# An antibody Fv against a GNAT family acetyltransferase

The starting design was an antibody Fv whose heavy and light chain loops sat on a largely helical face of its target, an acetyltransferase (GNAT) family protein from Micromonospora. All structures and binding outcomes described here were computed predictions, and none was measured by experiment.

Target sequence: MGVFVVDKPDRPGELAACAVGTIDRRLGGPTNPSGLTGYVYNVVTDPGCRRRGYSRACLEALLEWFAGRGVRKIDLRASADGEPLYRSLGFVAVSGPTMRLNLPPR

Starting design: VH: QVQLQESGPGLVKPSETLSLTCAVSGYSISSFSYWGWIRQPPGKGLEWIGSIYPSGNAYYNPSLKSRVTISVDTSKNQFSLKLSSVTAADTAVYYCAGHGRLISALGNWGQGTLVTVSS VL: QSVLTQPPSVSAAPGQKVTISCSGSSSNMEYDLISWYQQLPGTAPKLLIYDNDNRPSGIPDRFSGSKSGTSATLGITGLQTGDEADYYCGTKLVLARHVFGGGTKLEIK

The two are predicted to dock like this:
């Protein structure tokens, strides 16, 4: 798991932003021979720190962390608010609906 | 303030390796900044060669990737460029540069050094 | 790959204003953060504008940047003879990749 943070400039130890990612190993194929897939989640910016490049800095560090580990395929689920940032980093939409099953509690 | 200074031979023979060093002062090279090499042939535009993270991982212009190596020496607060198998087309002013952590731009540049490839 | 296109040259008289355009591939440019660099004759490039419209400390406010869709613009007002230089737009892509426009020569006549 990779965790990347930016502190508030005037309050060291208080987070302005963070980004978290994980690496899964799957069977390799023609488009992803290593089978490594990165997933980006928990991209958070403190409301008072938005529009200062903090989330972008966290994400760029996380993406370099993936690349340094041989991960070339990186997925995320984009919110509407986050999509412009992700597209600026080279993410593109993929086809197909997202589907969820909620199993009943035991 | 951060200062960058290129150094290395100004004349390189064809087929040999161009080798440059960028000395960084006023700032630790191992902090959160990214460092890069950019070149400019005489009378032409800027071309990004590659960038290096303090971790030692480097990323290169695809057009040069087979011939270029960028490395960092944190103990000397320096990073370097090697470009193999040079031709006259590699004659250029070579700049080292650094970027601010929160800025999507190259904020600090060296003065540049002319490297001529000639027999 | 990303291409940034600039006019080869522009000219204007001292005291006037000028704009320099930077156009990119449609989808990439819309989301990219554009920077502008000034290169005075015989010197290294200097950052004028970052993140489309921000000035670094020490850059006078007669330099301005804007971006709309796939086009970015550097504006310079109150032109001085010392503004005669080459101007480059650029963008930073993932993994610290940098792309520059071809440059625009500003002539003060």
């Amino acid at each position: 798991m990779g965790v990347f943070v930016v502190d508030k400039p005037d309050r060291p130890g208080e987070l302005a932003a963070c980004a978290v990612g994980t690496i899964d190993r799957r069977l390799g194929g023609p488009t992803n021979p290593s089978g490594l897939t990165g997933y980006v989640y928990n991209v958070v910016t403190d409301p008072g720190c938005r529009r200062r490049g903090y989330s972008r800095a966290c994400l760029e560090a996380l993406l370099e962390w993936f690349a340094g580990r041989g991960v070339r395929k990186i997925d995320l689920r984009a919110s509407a608010d986050g999509e412009p940032l992700y597209r600026s980093l080279g993410f593109v939409a993929v086809s197909g609906p997202t589907m969820r099953l909620n199993l009943p509690p035991r | 303030q951060v200062q960058l200074q290129e150094s290395g031979p100004g004349l390189v023979k064809p087929s040999e390796t161009l080798s440059l060093t960028c000395a960084v002062s006023g700032y630790s090279i191992s902090s959160f900044s990214y460092w890069g090499w950019i070149r400019q042939p005489p009378g032409k535009g800027l071309e990004w060669i590659g960038s290096i993270y303090p971790s030692g991982n480097a990323y290169y212009n695809p057009s040069l990737k087979s011939r270029v190596t960028i490395s960092v020496d944190t103990s000397k607060n320096q990073f370097s460029l090697k470009l193999s198998s040079v031709t006259a087309a590699d004659t250029a002013v070579y700049y080292c540069a650094g970027h601010g952590r929160l800025i999507s731009a190259l904020g600090n540049w060296g003065q540049g050094t002319l490297v001529t490839v000639s027999s | 790959q990303s291409v940034l296109t600039q006019p080869p040259s522009v000219s204007a008289a001292p005291g006037q204003k000028v704009t320099i355009s930077c156009s990119g591939s449609s989808s990439n440019m819309e989301y990219d953060l554009i920077s502008w660099y000034q290169q005075l004759p015989g010197t290294a490039p200097k950052l004028l504008i970052y993140d489309n419209d921000n000035r670094p400390s020490g850059i006078p406010d007669r330099f301005s940047g804007s971006k709309s869709g796939t086009s970015a613009t550097l504006g310079i007002t109150g032109l001085q003879t010392g503004d005669e230089a080459d101007y480059y737009c650029g963008t930073k892509l993932v993994l610290a990749r940098h792309v520059f426009g071809g440059g625009t020569k500003l002539e003060i006549k």

Binder residues carry the prefix H: (heavy) or L: (light), and target residues carry none. Numbering runs sequentially along each chain and follows no antibody scheme.

CDR-H2 gathered around the target's Glu64, with H:Tyr53 lying against it and H:Asn57 and H:Tyr59 hydrogen bonding to it. In CDR-H3, H:Leu102 touched Tyr54 and H:Ser104 hydrogen bonded to Arg56. From CDR-L3, L:Lys92 formed a salt bridge with Glu60, L:Val94 met Leu63, and L:Leu95 rested on Glu64 and Ala67. In CDR-L1, L:Leu33 leaned on Arg56, while L:Tyr31 covered Pro84, Arg87 and Ser88 on another helix.

## The light chain contacts and their heavy chain neighbours

Bearing H:p.Tyr34Leu, L:p.Tyr31Leu and L:p.Val94Phe, the first candidate was predicted to bind far less strongly than the starting design, which remained the incumbent, the best design so far. H:Tyr34 in CDR-H1 had made no lasting contact, but the light chain replacements removed the ring over Pro84 and enlarged the side chain facing Leu63. The candidate could not be placed reliably on the target, and no one replacement could be singled out.

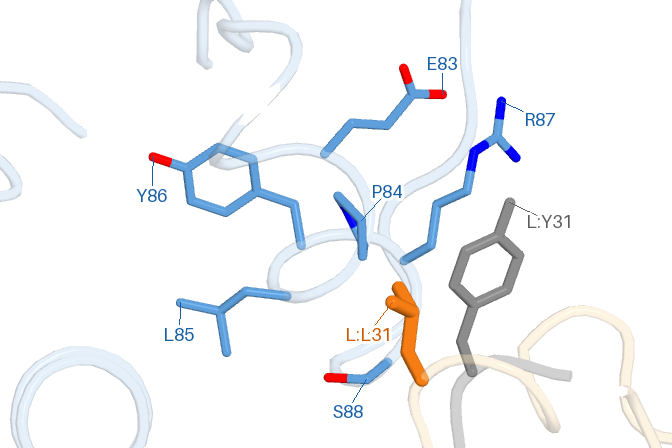
L:p.Tyr31Leu is overlaid on the earlier design's pose near Pro84, Arg87 and Ser88, with the old side chain gray, the new one orange and target residues blue. The close-ups each come from a single predicted structure, whose polar contacts are dashed; the text counts only contacts that most of the models share.

When L:p.Val94Phe alone was put into the binder, predicted affinity fell steeply. Valine had offered Leu63 a compact hydrophobic surface, whereas phenylalanine left the binding arrangement uncertain. The ring was probably too bulky for this spot, and it sufficed for a large loss without the other two replacements.

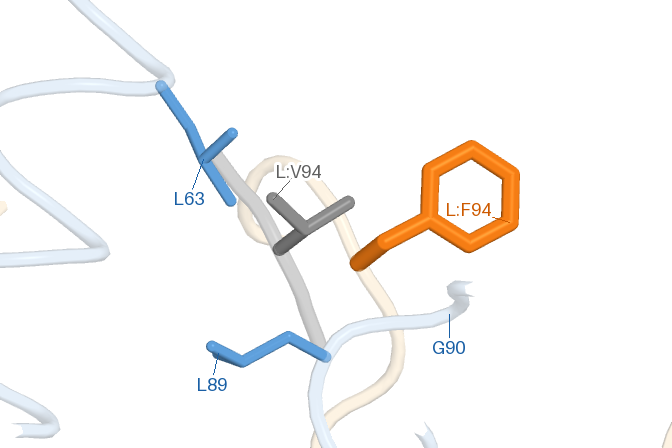
L:p.Val94Phe is shown beside the target's Leu63, Leu89 and Gly90.

On the next prediction, H:p.Leu102Arg, L:p.Val94Thr and L:p.Leu95Trp together made binding much weaker. Aliphatic side chains gave way to a charge near Tyr54, a hydroxyl near Leu63 and a large indole near Glu64 and Ala67. Any of these might have spoiled nonpolar packing, but no dependable structure emerged to show which.

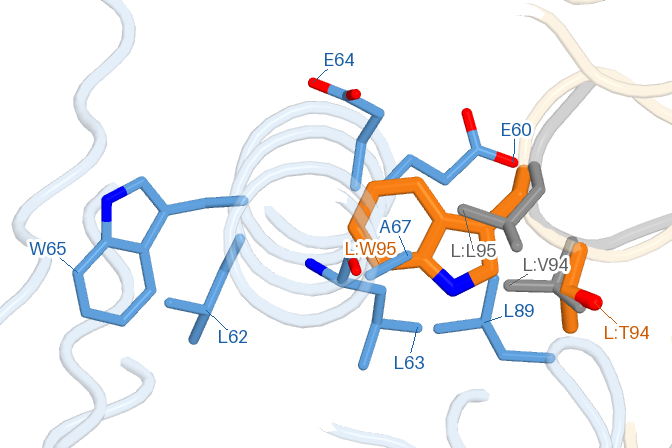
L:p.Leu95Trp and L:p.Val94Thr are superimposed on the earlier pose near Leu63, Glu64 and Ala67.

Once the binder acquired H:p.Tyr59Ala, L:p.Tyr31Glu and L:p.Leu33Glu, the complex was expected to be far less stable. Glutamates near Arg87 and Arg56 could in principle have formed salt bridges, but they replaced packing side chains, and alanine could not keep the hydrogen bond from H:Tyr59 to Glu64. The new contacts were unresolved, though any charge attraction apparently failed to repay these losses.

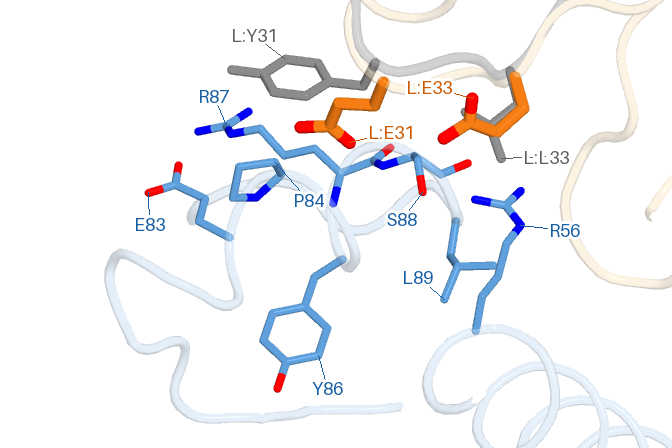
L:p.Tyr31Glu and L:p.Leu33Glu are laid onto the earlier pose beside Arg56, Pro84, Arg87 and Ser88.

## Around Leu63 and Glu64

The H:p.Tyr53Arg candidate was predicted to be much less able to bind. Tyrosine had lain against Glu64, and with arginine the Fv found no well-defined position. Although arginine complements glutamate in charge, this site seemed to prefer a flat ring against the glutamate's side chain.

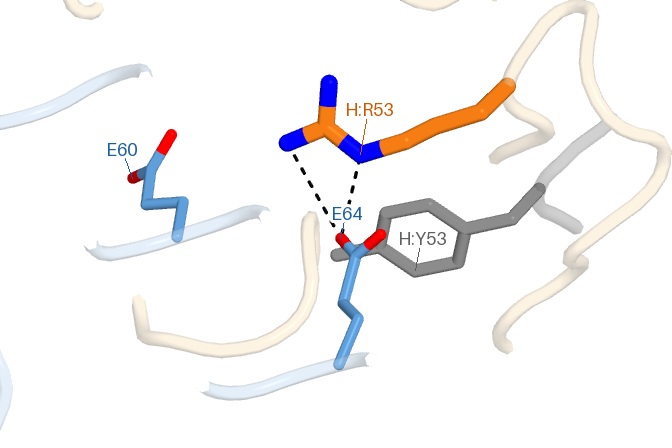
H:p.Tyr53Arg is shown with the target's Glu60 and Glu64.

What H:p.Tyr53Phe, L:p.Tyr31Phe and L:p.Val94Leu did to computed binding, relative to the incumbent, was reduce it. The rings that had met Glu64 and the Pro84 helix lost only their hydroxyls, while the side chain facing Leu63 grew longer and branched differently. Even these conservative replacements left the pose in doubt, and their separate effects could not be read from the combination.

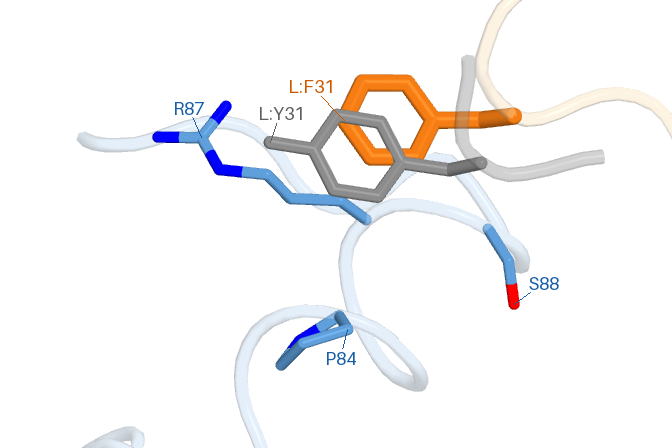
L:p.Tyr31Phe appears next to Pro84, Arg87 and Ser88.

Bearing H:p.Tyr53Arg, L:p.Val94Ile and L:p.Leu95Trp, the binder was modelled as binding far less strongly. The arginine had already been costly alone, and here the side chains that had touched Leu63, Glu64 and Ala67 from CDR-L3 also grew. With no trustworthy placement, the candidate revealed little about isoleucine or tryptophan individually.

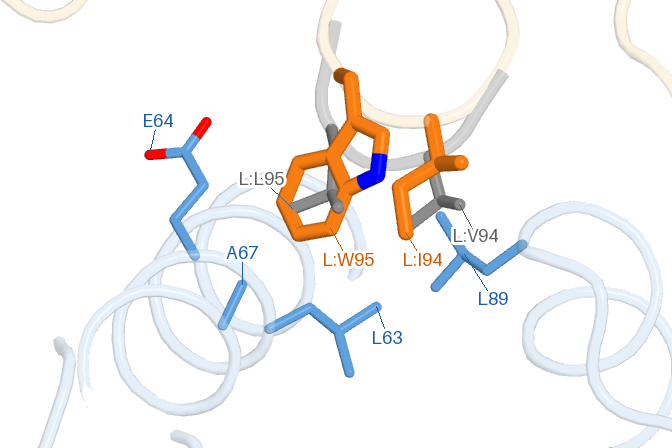
L:p.Leu95Trp and L:p.Val94Ile are drawn with Leu63, Glu64, Ala67 and Leu89.

When L:p.Leu95Tyr was introduced by itself, predicted affinity dropped sharply. Leucine had fitted against Glu64 and Ala67, but tyrosine gave no settled complex. A longer, rigid side chain with a polar tip plausibly could not lie as close to the helix.

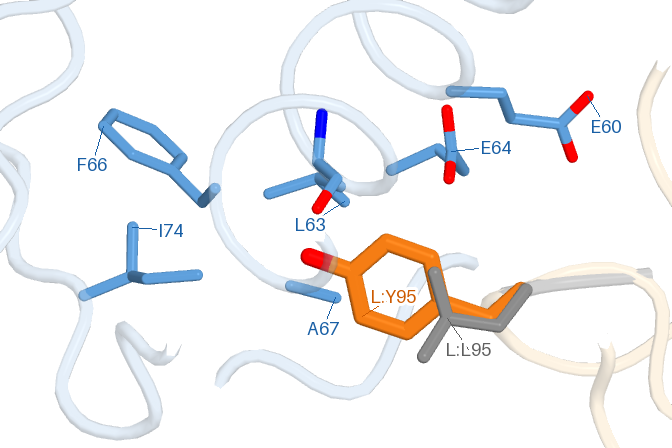
L:p.Leu95Tyr is overlaid on the earlier pose near Leu63, Glu64 and Ala67.

## CDR-H1 and CDR-L1 at the margins

As computed, H:p.Tyr34Arg made binding much weaker. The tyrosine had no persistent contact with the target and the arginine candidate could not be positioned with confidence, so contacts did not explain the loss. One possibility was that the new charge disturbed neighbouring binder loops.

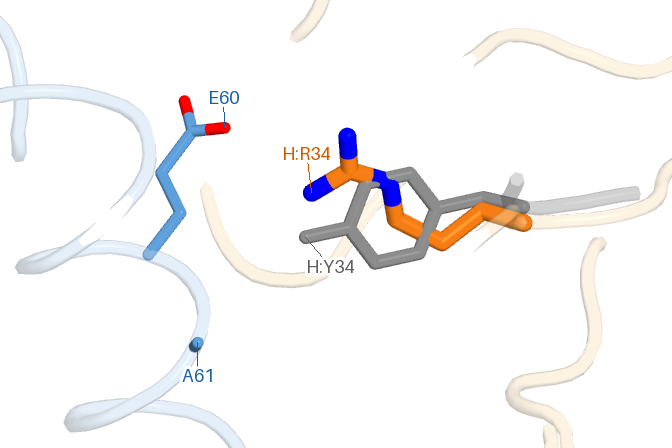
H:p.Tyr34Arg is shown with the target's Glu60 and Ala61.

With H:p.Ser33Ala, H:p.Tyr34Ser and L:p.Asp32Asn, the complex was expected to be more stable, and this candidate became the incumbent. Neither heavy chain position held a steady contact before or after, and L:Asn32 only grazed Ser88, as the aspartate had. The gain may have been indirect, perhaps through loop shape, and all three replacements were carried forward without individual credit.

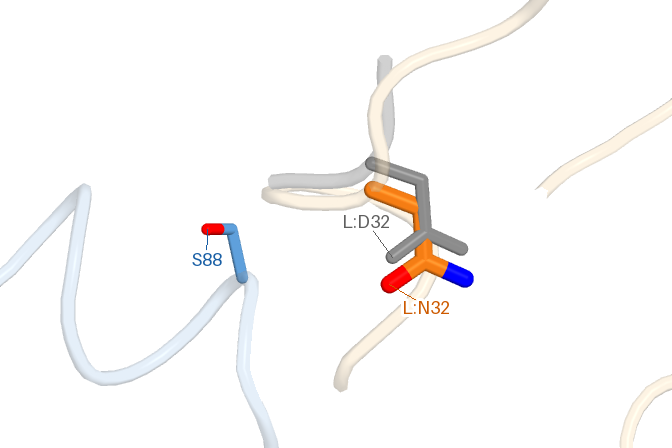
L:p.Asp32Asn appears beside the target's Ser88.

The L:p.Asn28Asp replacement was predicted to leave the binder about as able to bind as the new incumbent. Asparagine had brushed Arg87, Gly90 and Val92, whereas aspartate kept no regular contact. Those glancing contacts seemed to contribute little, and the replacement was not kept.

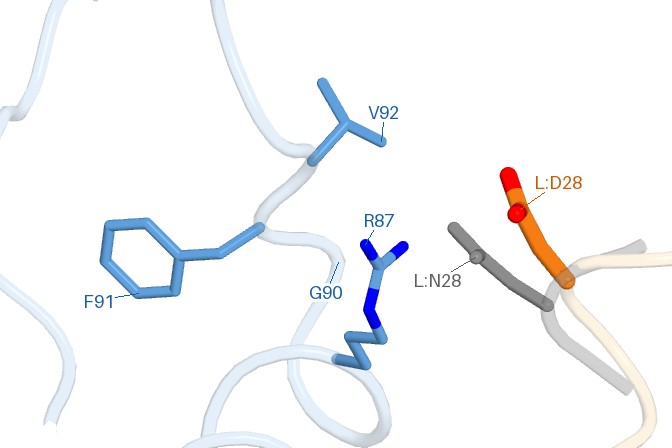
L:p.Asn28Asp is drawn near the target's Arg87, Gly90, Phe91 and Val92.

## Along the helix from Tyr54 to Ala67

What H:p.Tyr53Phe did to predicted binding was improve it, and it joined the incumbent. Phenylalanine lay against Glu64 just as tyrosine had, so the contacts alone did not account for the gain. Read alongside the arginine result, it suggested that the ring was useful and the hydroxyl unhelpful. The same replacement had earlier been part of a losing combination, where its companions or the different background may have masked its value.

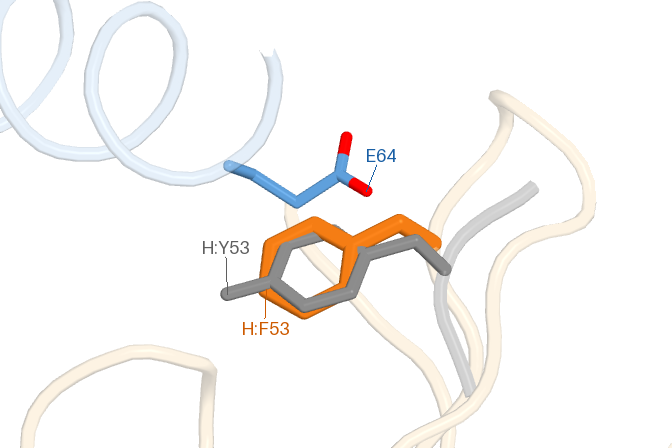
H:p.Tyr53Phe is shown beside the target's Glu64.

Bearing H:p.Leu102Phe, H:p.Ala105Gly and L:p.Leu33Phe, the binder was predicted to bind more strongly, and all three replacements were carried forward. Where leucine had met only Tyr54, H:Phe102 also reached Ala57 and the strand residue Val6, and made a backbone hydrogen bond to Arg56. L:Phe33 kept the contact with Arg56 and extended to Ser88, while H:Gly105, like the alanine before it, had no steady partner.

Elsewhere, H:Arg101 gained a hydrogen bond to the backbone of Val5, and L:Asp51 in CDR-L2 gained a salt bridge with Arg56. The broader rings plausibly filled space that the leucines had left open and helped seat the loops around Arg56, although no replacement was tested alone.

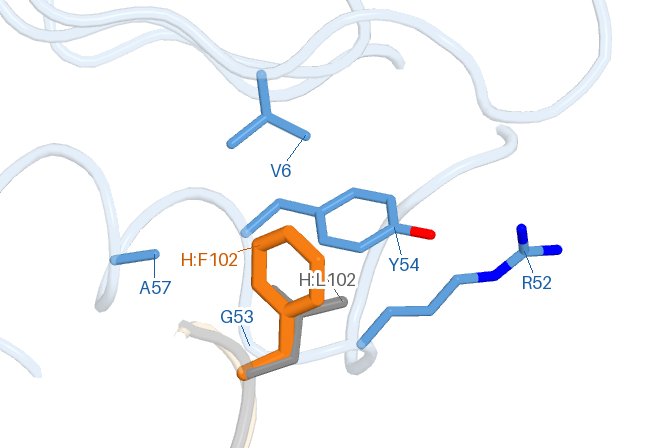
H:p.Leu102Phe is drawn among the target's Val6, Arg52, Gly53, Tyr54 and Ala57.

On the following prediction, H:p.Ser55Asn, H:p.Tyr59Val and L:p.Asp51Glu made binding far weaker, and the incumbent stood. In the incumbent, H:Ser55 and H:Tyr59 hydrogen bonded to Glu64, the tyrosine also lay against Glu64 and Ala67, and L:Asp51 paired with Arg56. Valine lacked both ring and hydroxyl, and the longer asparagine and glutamate may have overshot their partners. The candidate's geometry was too uncertain to separate these explanations.

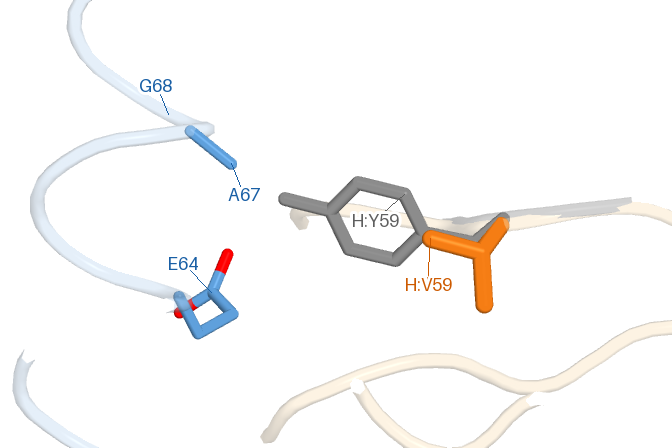
H:p.Tyr59Val is superimposed on the earlier pose near Glu64, Ala67 and Gly68.

Once the binder acquired the reversions H:p.Phe53Tyr, H:p.Phe102Leu and L:p.Phe33Leu, the modelled complex was far less stable. H:Tyr53 still touched Glu64, but H:Leu102 reached only Tyr54 and L:Leu33 only Arg56. The salt bridge from L:Asp51 also vanished, although that residue was unchanged. Because H:Gly105 remained, the glycine alone evidently could not sustain the gains, and the phenylalanines as a group appeared to support both packing and the salt bridge.

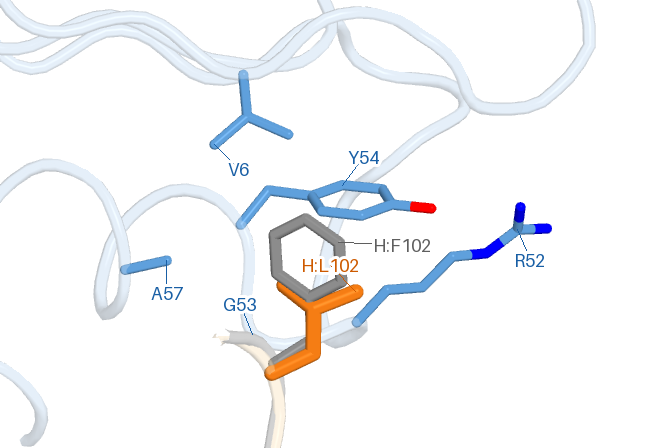
H:p.Phe102Leu is shown with the target's Val6, Tyr54 and Ala57.

## The interface as a whole

The best design overall carried H:p.Ser33Ala, H:p.Tyr34Ser, H:p.Tyr53Phe, H:p.Leu102Phe, H:p.Ala105Gly, L:p.Asp32Asn and L:p.Leu33Phe. It was predicted to bind far better than the starting design, with a confidently modelled interface.

Final design: VH: QVQLQESGPGLVKPSETLSLTCAVSGYSISSFASWGWIRQPPGKGLEWIGSIFPSGNAYYNPSLKSRVTISVDTSKNQFSLKLSSVTAADTAVYYCAGHGRFISGLGNWGQGTLVTVSS VL: QSVLTQPPSVSAAPGQKVTISCSGSSSNMEYNFISWYQQLPGTAPKLLIYDNDNRPSGIPDRFSGSKSGTSATLGITGLQTGDEADYYCGTKLVLARHVFGGGTKLEIK

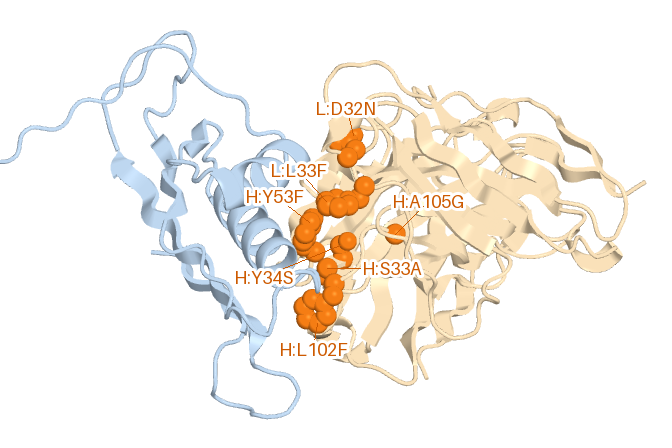
The whole final complex is shown with the target pale blue, the binder pale orange and the side chains that differ from the start as orange spheres.

The predictions favored a binder that combined aromatic packing with polar partners for Arg56, Glu60 and Glu64. Around Glu64, this meant H:Phe53 beside the hydrogen bonding H:Ser55, H:Asn57 and H:Tyr59. Around Arg56, it meant H:Phe102 and L:Phe33, supported as a pair, with the acidic L:Asp51. The basic L:Lys92 met Glu60, H:Arg101 reached the backbone of Val5, and L:Tyr31 covered the Pro84 helix, although none of these was probed alone.

Against Leu63 and Ala67, the predictions favored the modest aliphatic side chains of L:Val94 and L:Leu95, and disfavored the aromatic rings tried there. They also argued against arginine at H:34 or H:53, and against combinations that gave up the ring of H:Tyr59 or L:Tyr31. On this target, a nearby opposite charge was a poor reason to surrender a side chain that already fitted.